Side-chain changes in a nanobody against a bacterial antibiotic biosynthesis monooxygenase

The target monooxygenase: MIVEYIRYSIPEDGRDAFVDAYERAARALAASQHCLTYELSSCDEDPSQYVLRIEWDSSKGHLEGFRRSEHFRAFLPHIQPYVKAIAEMRHYTPTRVAGAGGGHASG

The starting binder, a 122-residue nanobody: EVQLVESGGGLVQPGGSLTLSCAASGFSLGGFAMAWYRQAPGKKRELVAGIDYDGDTAYMDSVKGRFTISRDNAKNSVYLQMNSLRAEDTAVYYCARDLDLGGGGDQGELSWGQGTLVTVSS

Computed backbone of the complex, before any changes:
């Protein structure tokens, strides 16, 4: 599993449209067998900042599976206007330190 | 401000070599795909070479074996080593930030710089 973080800086006038665009684009993420989860979050300290967190089943699943698929071709047009607003993109391999906190205990 | 600045172009004879450089500022190369494009007079820009965050590369057919793209994340820079240059390689070369190796963004989505002119002539 690899975790992708994409940070966007979005001007105030475009924030609702940006979230709407990602909601449409997320249908393509949801359709991909390689995408395990996705989440777009806004930053409370600086409302111009957003972080998309995507869990991919593997780096190959991301780069060879999703990026070469019809799902990526469906995804990209929605995000295209915002690609220049990407401030940071990083890839992380989870360590052994992961788990559910006490708020998820006893389910 | 996000910027890409190309350099290293010049006049060279057929069979010669040049190294192009692209310095990025305002962002870290990090997890981005980076690419070189070129545009000859009267032609559309075309993807020459790309390199993804995991080191995978792609080349247009006519430059395979002659050109090598590389990246140095510590220097925030991308390079294109061009060997065995031919007249048809004459173009303005542009560095770009892409989402993937195939130019998945519309012709490389980060601002194109001024480019660097490569002229291959006897």
């Amino acid at each position: 599993m690899i975790v992708e973080y994409i940070r966007y800086s979005i001007p105030e006038d475009g924030r609702d449209a940006f979230v709407d665009a990602y909601e449409r684009a997320a249908r393509a993420l949801a359709a991909s067998q390689h995408c395990l989860t996705y989440e777009l979050s806004s930053c409370d300290e600086d409302p111009s900042q957003y972080v998309l967190r995507i869990e991919w089943d593997s780096s190959k699943g991301h780069l060879e599976g999703f990026r070469r698929s019809e799902h990526f071709r469906a995804f990209l047009p929605h995000i295209q206007p915002y690609v220049k607003a990407i401030a940071e993109m990083r890839h992380y391999t989870p360590t052994r330190v992961a788990g559910a906190g006490g708020g998820h205990a006893s389910g | 401000e996000v910027q890409l600045v190309e350099s290293g172009g010049g006049l060279v004879q057929p069979g010669g070599s040049l190294t192009l450089s692209c310095a990025a500022s305002g962002f870290s190369l990090g997890g981005f795909a980076m690419a070189w494009y070129r545009q000859a007079p009267g032609k559309k820009r075309e993807l020459v070479a790309g390199i993804d965050y995991d080191g995978d590369t792609a080349y247009m057919d006519s430059v395979k074996g002659r050109f090598t793209i590389s990246r140095d994340n510590a220097k925030n820079s991308v390079y294109l080593q061009m060997n065995s240059l031919r007249a048809e390689d004459t173009a303005v070369y542009y560095c770009a930030r892409d989402l993937d190796l195939g130019g998945g963004g519309d012709q490389g989505e980060l601002s194109w710089g001024q480019g660097t002119l490569v002229t291959v002539s006897s």

The site spans target helix residues from Ser59 to Lys84, the loop residue Ile86, and strand residues Ile2, Glu4 and Ala87 to His91. Both chains are numbered sequentially, without an antibody scheme. Nothing here is measured: all structures and outcomes are computed predictions.

Initially, the binder's CDR1 loop hydrogen-bonds to target Arg90 through Ser28 and to target Met89 through Gly31, while its Phe32 rests against target Ile86 and Met89. CDR2 lies by target Ser59 and Leu63, and CDR3 reaches target Arg67, Phe72, Val83 and Ile86. Each round changes binder residues in the best design so far, the incumbent, and is judged against it.

Round 1. Do Glu109 to Asp and Leu110 to Val compromise binding relative to the incumbent?

Prediction: No, the variant matches it, and the starting design stays. In CDR3, Asp109 settles against target Val83, which Glu109 only grazes, and position 110 remains marginal at target Lys84. Binder Asp52 gains a salt bridge to target Arg67 without evident benefit.

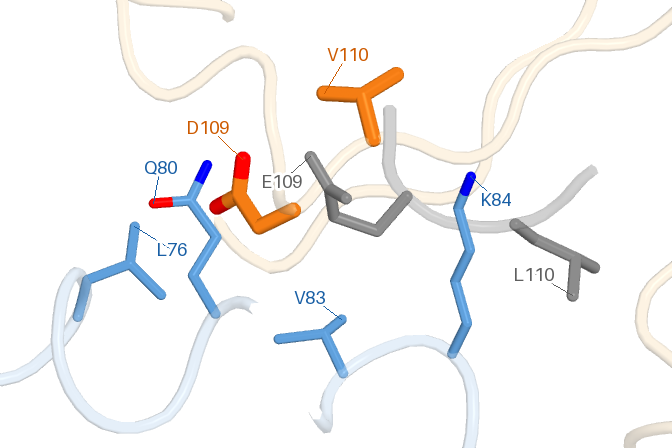
Glu109 to Asp and Leu110 to Val, old side chains gray and new orange, with target Leu76, Gln80, Val83 and Lys84 in blue. The close-ups each come from a single predicted structure, whose polar contacts are dashed; some don't hold up in repeat predictions, and the text doesn't count them.

Round 2. What do Asp54 to Tyr and Glu109 to Gln do to binding?

Prediction: Nothing notable, so neither is kept. Where Asp54 in CDR2 skims target Leu63, Tyr54 lies against it and hydrogen-bonds to target Ser59. Gln109 stays peripheral. The added contacts bring no net advantage.

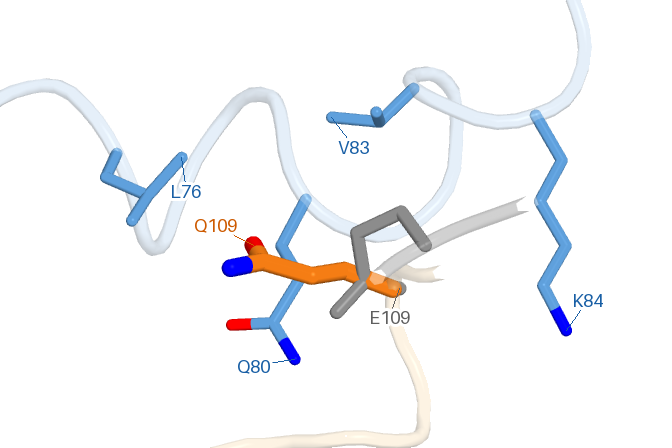
Glu109 to Gln, with target Leu76, Gln80, Val83 and Lys84.

Round 3. Briefly: Ser28 to Thr plus Gln107 to Tyr, and binding?

Prediction: No effect, and the incumbent stays. Thr28 loses serine's hydrogen bond to target Arg90, while Tyr107 reaches target Leu76 from a previously unengaged position. The two may cancel.

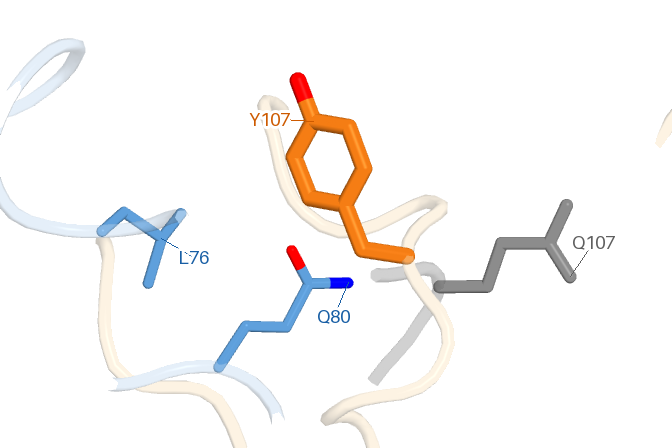
Gln107 to Tyr, with target Leu76 and Gln80.

Round 4. Is Gly103 to Phe with Gly105 to His a gain, a loss or neutral for binding?

Prediction: Gain, and both are carried forward. Neither CDR3 position holds a lasting contact before or after. Elsewhere, binder Asp52 and Asp100 form salt bridges to target Arg67, and binder Leu99 meets target Met89. Replacing flexible glycines may steady the loop, though neither change can be credited alone.

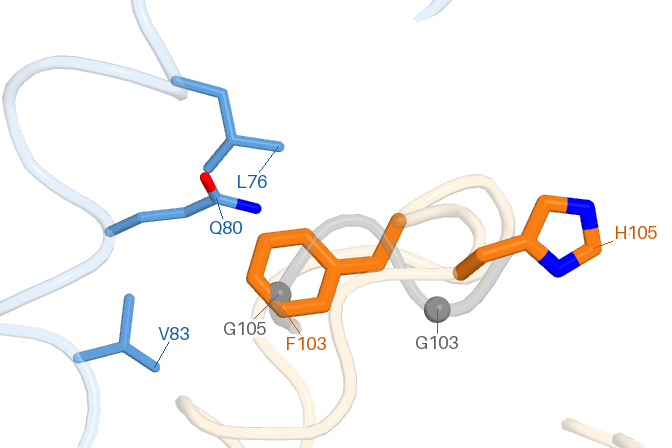
Gly103 to Phe and Gly105 to His, with target Leu76, Gln80 and Val83.

Round 5. Do Asp56 to Ser and Ala58 to Leu compromise binding?

Prediction: No, they improve it, and both are kept. Position 56 trades a faint contact with target Arg68 for one with target Leu63, and position 58 stays off the interface. Binder Tyr53 gains a hydrogen bond to target His62, and binder Asp52 meets target Leu63, although the contacts Leu99 and Asp100 gained in round 4 lapse. CDR2 may simply sit better.

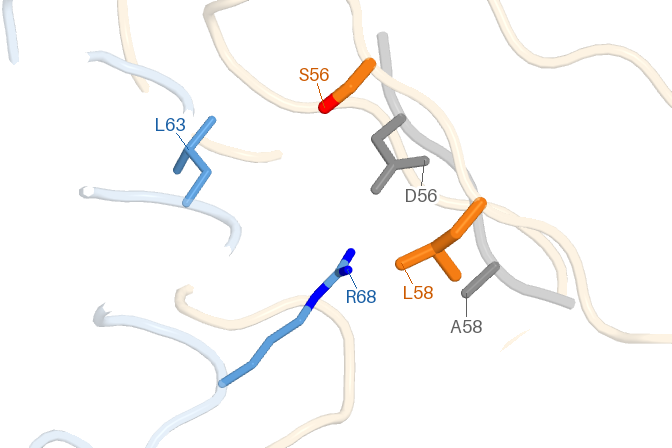
Asp56 to Ser and Ala58 to Leu, with target Leu63 and Arg68.

Round 6. What do Tyr53 to Thr and Glu109 to Asn do to binding?

Prediction: They weaken it greatly and are dropped. The variant cannot be placed reliably. In the incumbent, Tyr53 spans target Ser59, His62, Leu63 and His91, and Glu109 rests on target Gln80. Threonine is probably too small to replace the ring, though Asn109 may contribute.

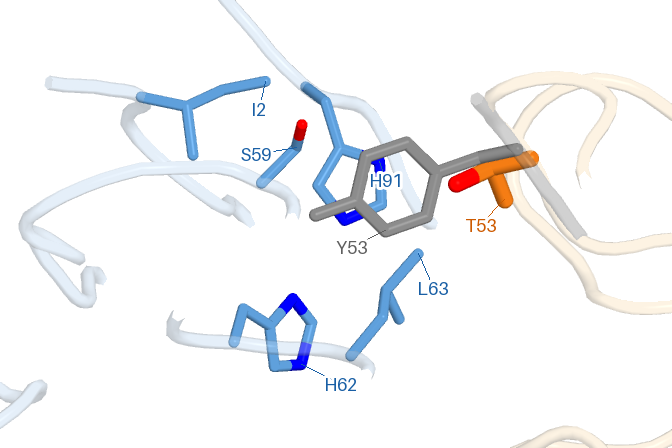
Tyr53 to Thr, overlaid on the earlier pose, with target Ser59, His62, Leu63 and His91.

Round 7. Briefly: Ser28 to Thr, Gln107 to Tyr and Glu109 to Val, and binding?

Prediction: They impair it severely and are dropped. Tyr107 engages target Leu76 and Gln80, but Thr28 releases target Arg90 and Val109 leaves target Gln80. Binder Arg97 also loses its hydrogen bonds to the target backbone at Val83 and Ile86. The first two changes are neutral together in round 3, so suspicion falls on Val109, although the incumbent differs too.

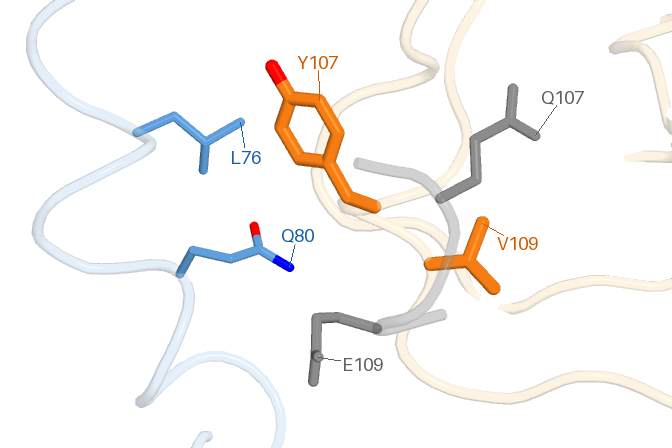
Gln107 to Tyr and Glu109 to Val, with target Leu76 and Gln80.

Round 8. Gain, loss or neutral for binding: Gly31 to His, Arg97 to Tyr and Ser111 to Glu?

Prediction: A large loss, so none is kept. The binder shifts, with His31 meeting target Leu63, Met89 and His91 but giving up glycine's backbone pairing with Met89. Tyr97 bonds to the target backbone at Val83 but not Ile86, and position 111 stays marginal. Added bulk at 31 may push CDR1 out of register.

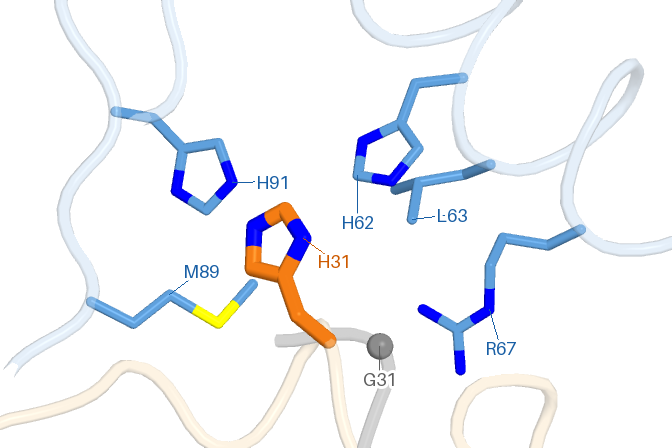
Gly31 to His, with target Leu63, Arg67, Met89 and His91.

Round 9. Do Phe27 to Met, Arg97 to Phe and Gly108 to Trp compromise binding?

Prediction: Yes, and the incumbent stays. Phe97 has no side-chain donor to replace arginine's bonds to the target backbone, which probably explains the decline. Trp108 adds contact with target Gln80 and Val83 without rescuing the variant, and position 27 remains peripheral.

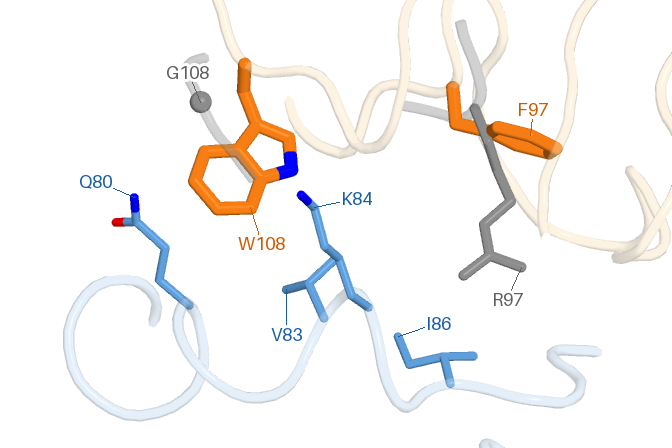
Arg97 to Phe and Gly108 to Trp, with target Gln80, Val83, Lys84 and Ile86.

Round 10. What do Leu99 to Phe, Gly108 to Val and Leu110 to Ile do to binding?

Prediction: They strengthen it, and all are carried forward. Where the Leu99 side chain meets target Val83, Phe99 covers target Phe72, Leu76, Val83 and Ile86. Val108 joins it on Leu76 and Val83, which glycine leaves untouched. Ile110 stays marginal, while binder Glu109 gains a salt bridge to target Lys84. Fuller coverage of this hydrophobic patch is the likely benefit.

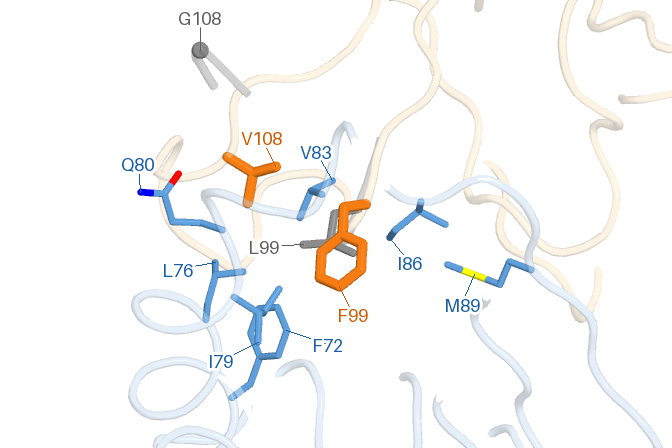
Leu99 to Phe and Gly108 to Val, with target Phe72, Leu76, Val83 and Ile86.

Round 11. Briefly: Ser28 to Thr, Phe103 to Gly and Gln107 to Tyr, and binding?

Prediction: They impair it and are dropped. Phe103 by now leans on target Arg67 and Arg68, and glycine removes that contact, plausibly at a cost. The hydrogen bond to target Arg90 and the salt bridge to target Lys84 also disappear, and Tyr107 finds no stable partner.

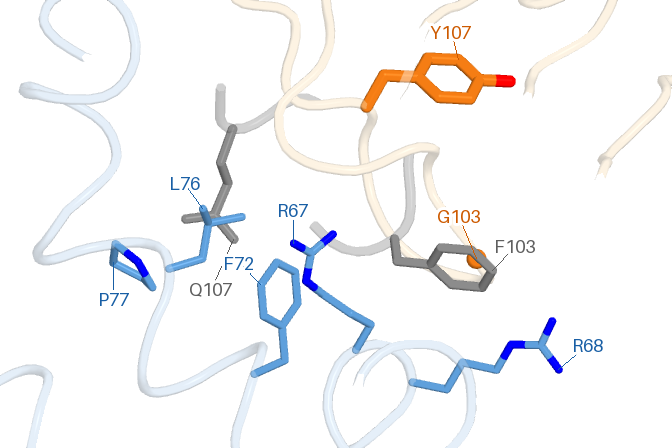
Phe103 to Gly and Gln107 to Tyr, with target Arg67, Arg68, Phe72 and Leu76.

Round 12. Is Gln107 to Leu with Val108 to Gly a gain, a loss or neutral for binding?

Prediction: Neutral, so the incumbent stays. Gly108 surrenders valine's hold on target Leu76 and Val83, but Leu107 presses against target Leu76 and Gln80, which glutamine only brushes. One hydrophobic side chain seems to stand in for its neighbor.

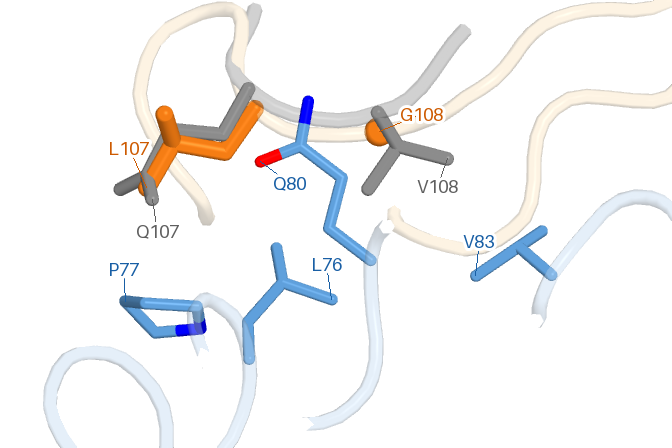
Gln107 to Leu and Val108 to Gly, with target Leu76, Pro77, Gln80 and Val83.

Round 13. Do Gly31 to Leu and Val108 to Ile compromise binding?

Prediction: Yes, severely, and neither is kept. No dependable complex emerges, so new contacts cannot be read. Isoleucine only modestly enlarges the valine beside target Leu76 and Val83. Leucine is the likelier problem, adding bulk where glycine pairs with target Met89.

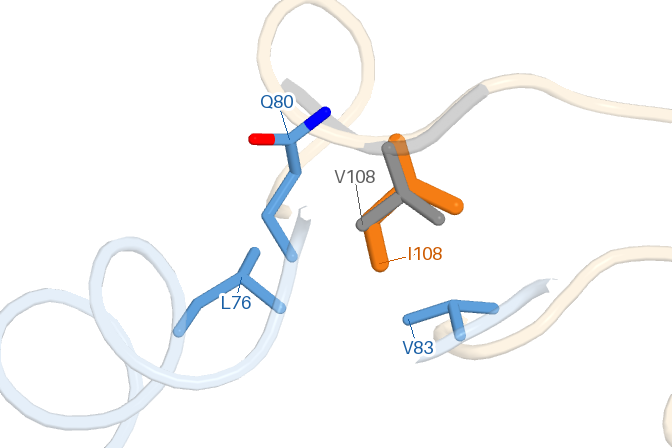
Val108 to Ile, with target Leu76, Gln80 and Val83.

Round 14. What do Tyr53 to His and Gly104 to Trp do to binding?

Prediction: They weaken it greatly and are dropped. His53 retains target Leu63 and His91 but loses target Ser59 and His62. Trp104 contacts target Arg68, Ser69, Phe72 and Arg73, far exceeding glycine, yet binder Gly31 loses its bond to target Met89. Either the smaller ring at 53 or the bulk at 104 could be responsible.

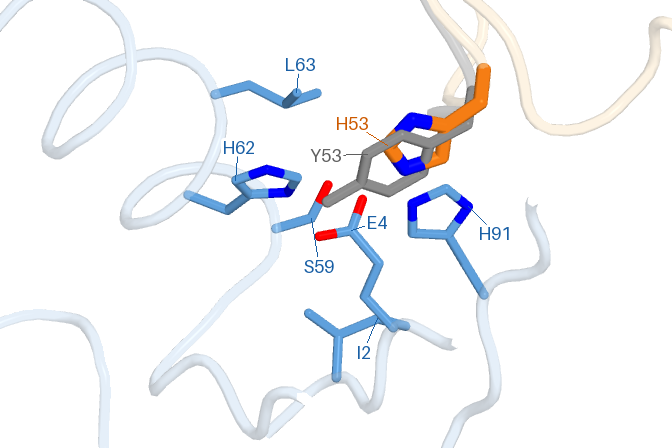
Tyr53 to His, with target Ser59, His62, Leu63 and His91.

Round 15. Briefly: Tyr53 to Asn plus Asp100 to Thr, and binding?

Prediction: They impair it severely, and the incumbent stays. The variant's placement is uncertain. Losing tyrosine's broad contact is again a plausible cause, although replacing Asp100, which lies against target Phe72, may also matter.

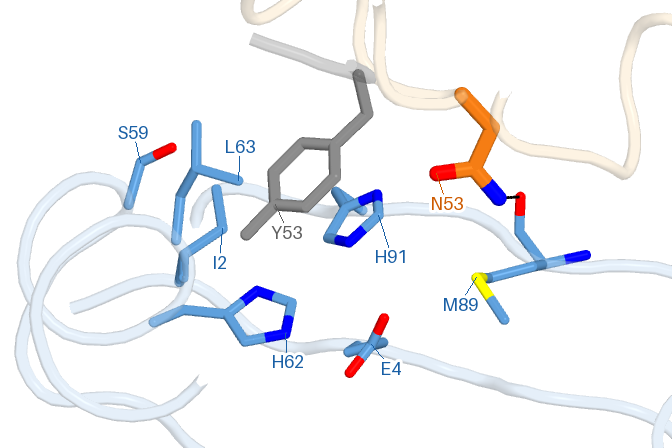
Tyr53 to Asn, with target Ser59, His62, Leu63, Met89 and His91.

Round 16. Gain, loss or neutral for binding: Gly31 to Thr with Phe103 to Asp?

Prediction: A large loss, so neither is kept. Thr31 still hydrogen-bonds to target Met89, but no longer backbone to backbone, and the binder moves. Despite its complementary charge, Asp103 does not take over the ring's contacts with target Arg67 and Arg68. The binder also loses Asp52's salt bridge to target Arg67 and Arg97's bond to target Ile86.

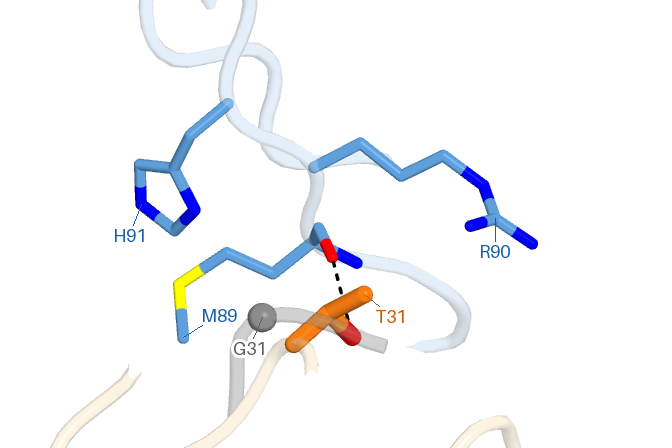
Gly31 to Thr, with target Met89, Arg90 and His91.

Round 17. Do Gly104 to Leu and Ile110 to Val compromise binding?

Prediction: No, the variant matches the incumbent, which stays. Leu104 turns glycine's glancing contact into packing against target Phe72, Arg73 and Leu76, while position 110 still only skims target Lys84. The contacts do not explain why nothing improves.

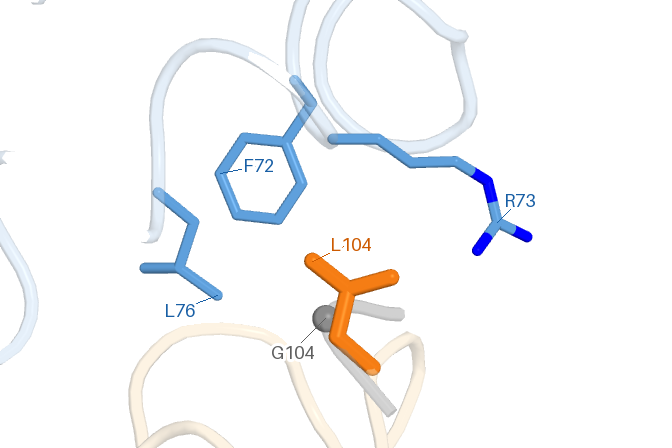
Gly104 to Leu, with target Phe72, Arg73 and Leu76.

The best design overall comes from round 10 and is predicted to bind far better than the start. It carries Ser56, Leu58, Phe99, Phe103, His105, Val108 and Ile110.

Its sequence: EVQLVESGGGLVQPGGSLTLSCAASGFSLGGFAMAWYRQAPGKKRELVAGIDYDGSTLYMDSVKGRFTISRDNAKNSVYLQMNSLRAEDTAVYYCARDFDLGFGHDQVEISWGQGTLVTVSS

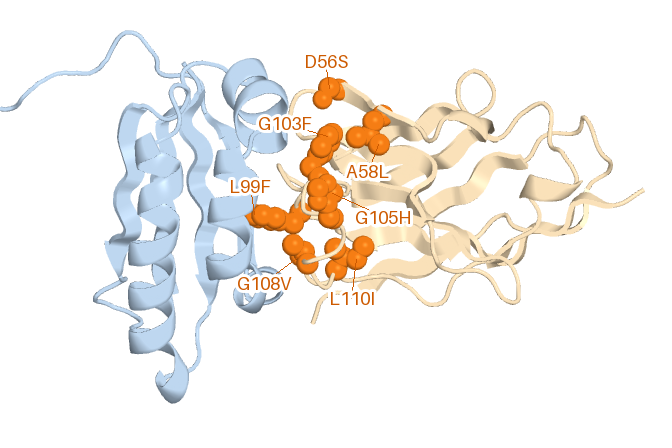
The whole final complex, target pale blue and binder pale orange, with side chains that differ from the start as orange spheres.

The predictions favor three binder anchors: glycine at 31 for backbone pairing with target Met89, tyrosine at 53 to span target Ser59, His62, Leu63 and His91, and arginine at 97 to donate hydrogen bonds to the target backbone around Ile86. Every variant replacing one fares worse, though always alongside other changes.

They also favor covering target Phe72, Leu76, Val83 and Ile86 with an aromatic ring at binder position 99 and an aliphatic side chain at 108 or 107. Binder Phe103 and Asp52 add support at target Arg67, Ser28 at target Arg90, Phe32 along the target strand, and Glu109 at target Lys84. The predictions argue against bulk at 31, smaller residues at 53, aromatics at 97, and glycine or aspartate at 103. Extra packing at 54 or 104 brings no computed gain in the combinations tried.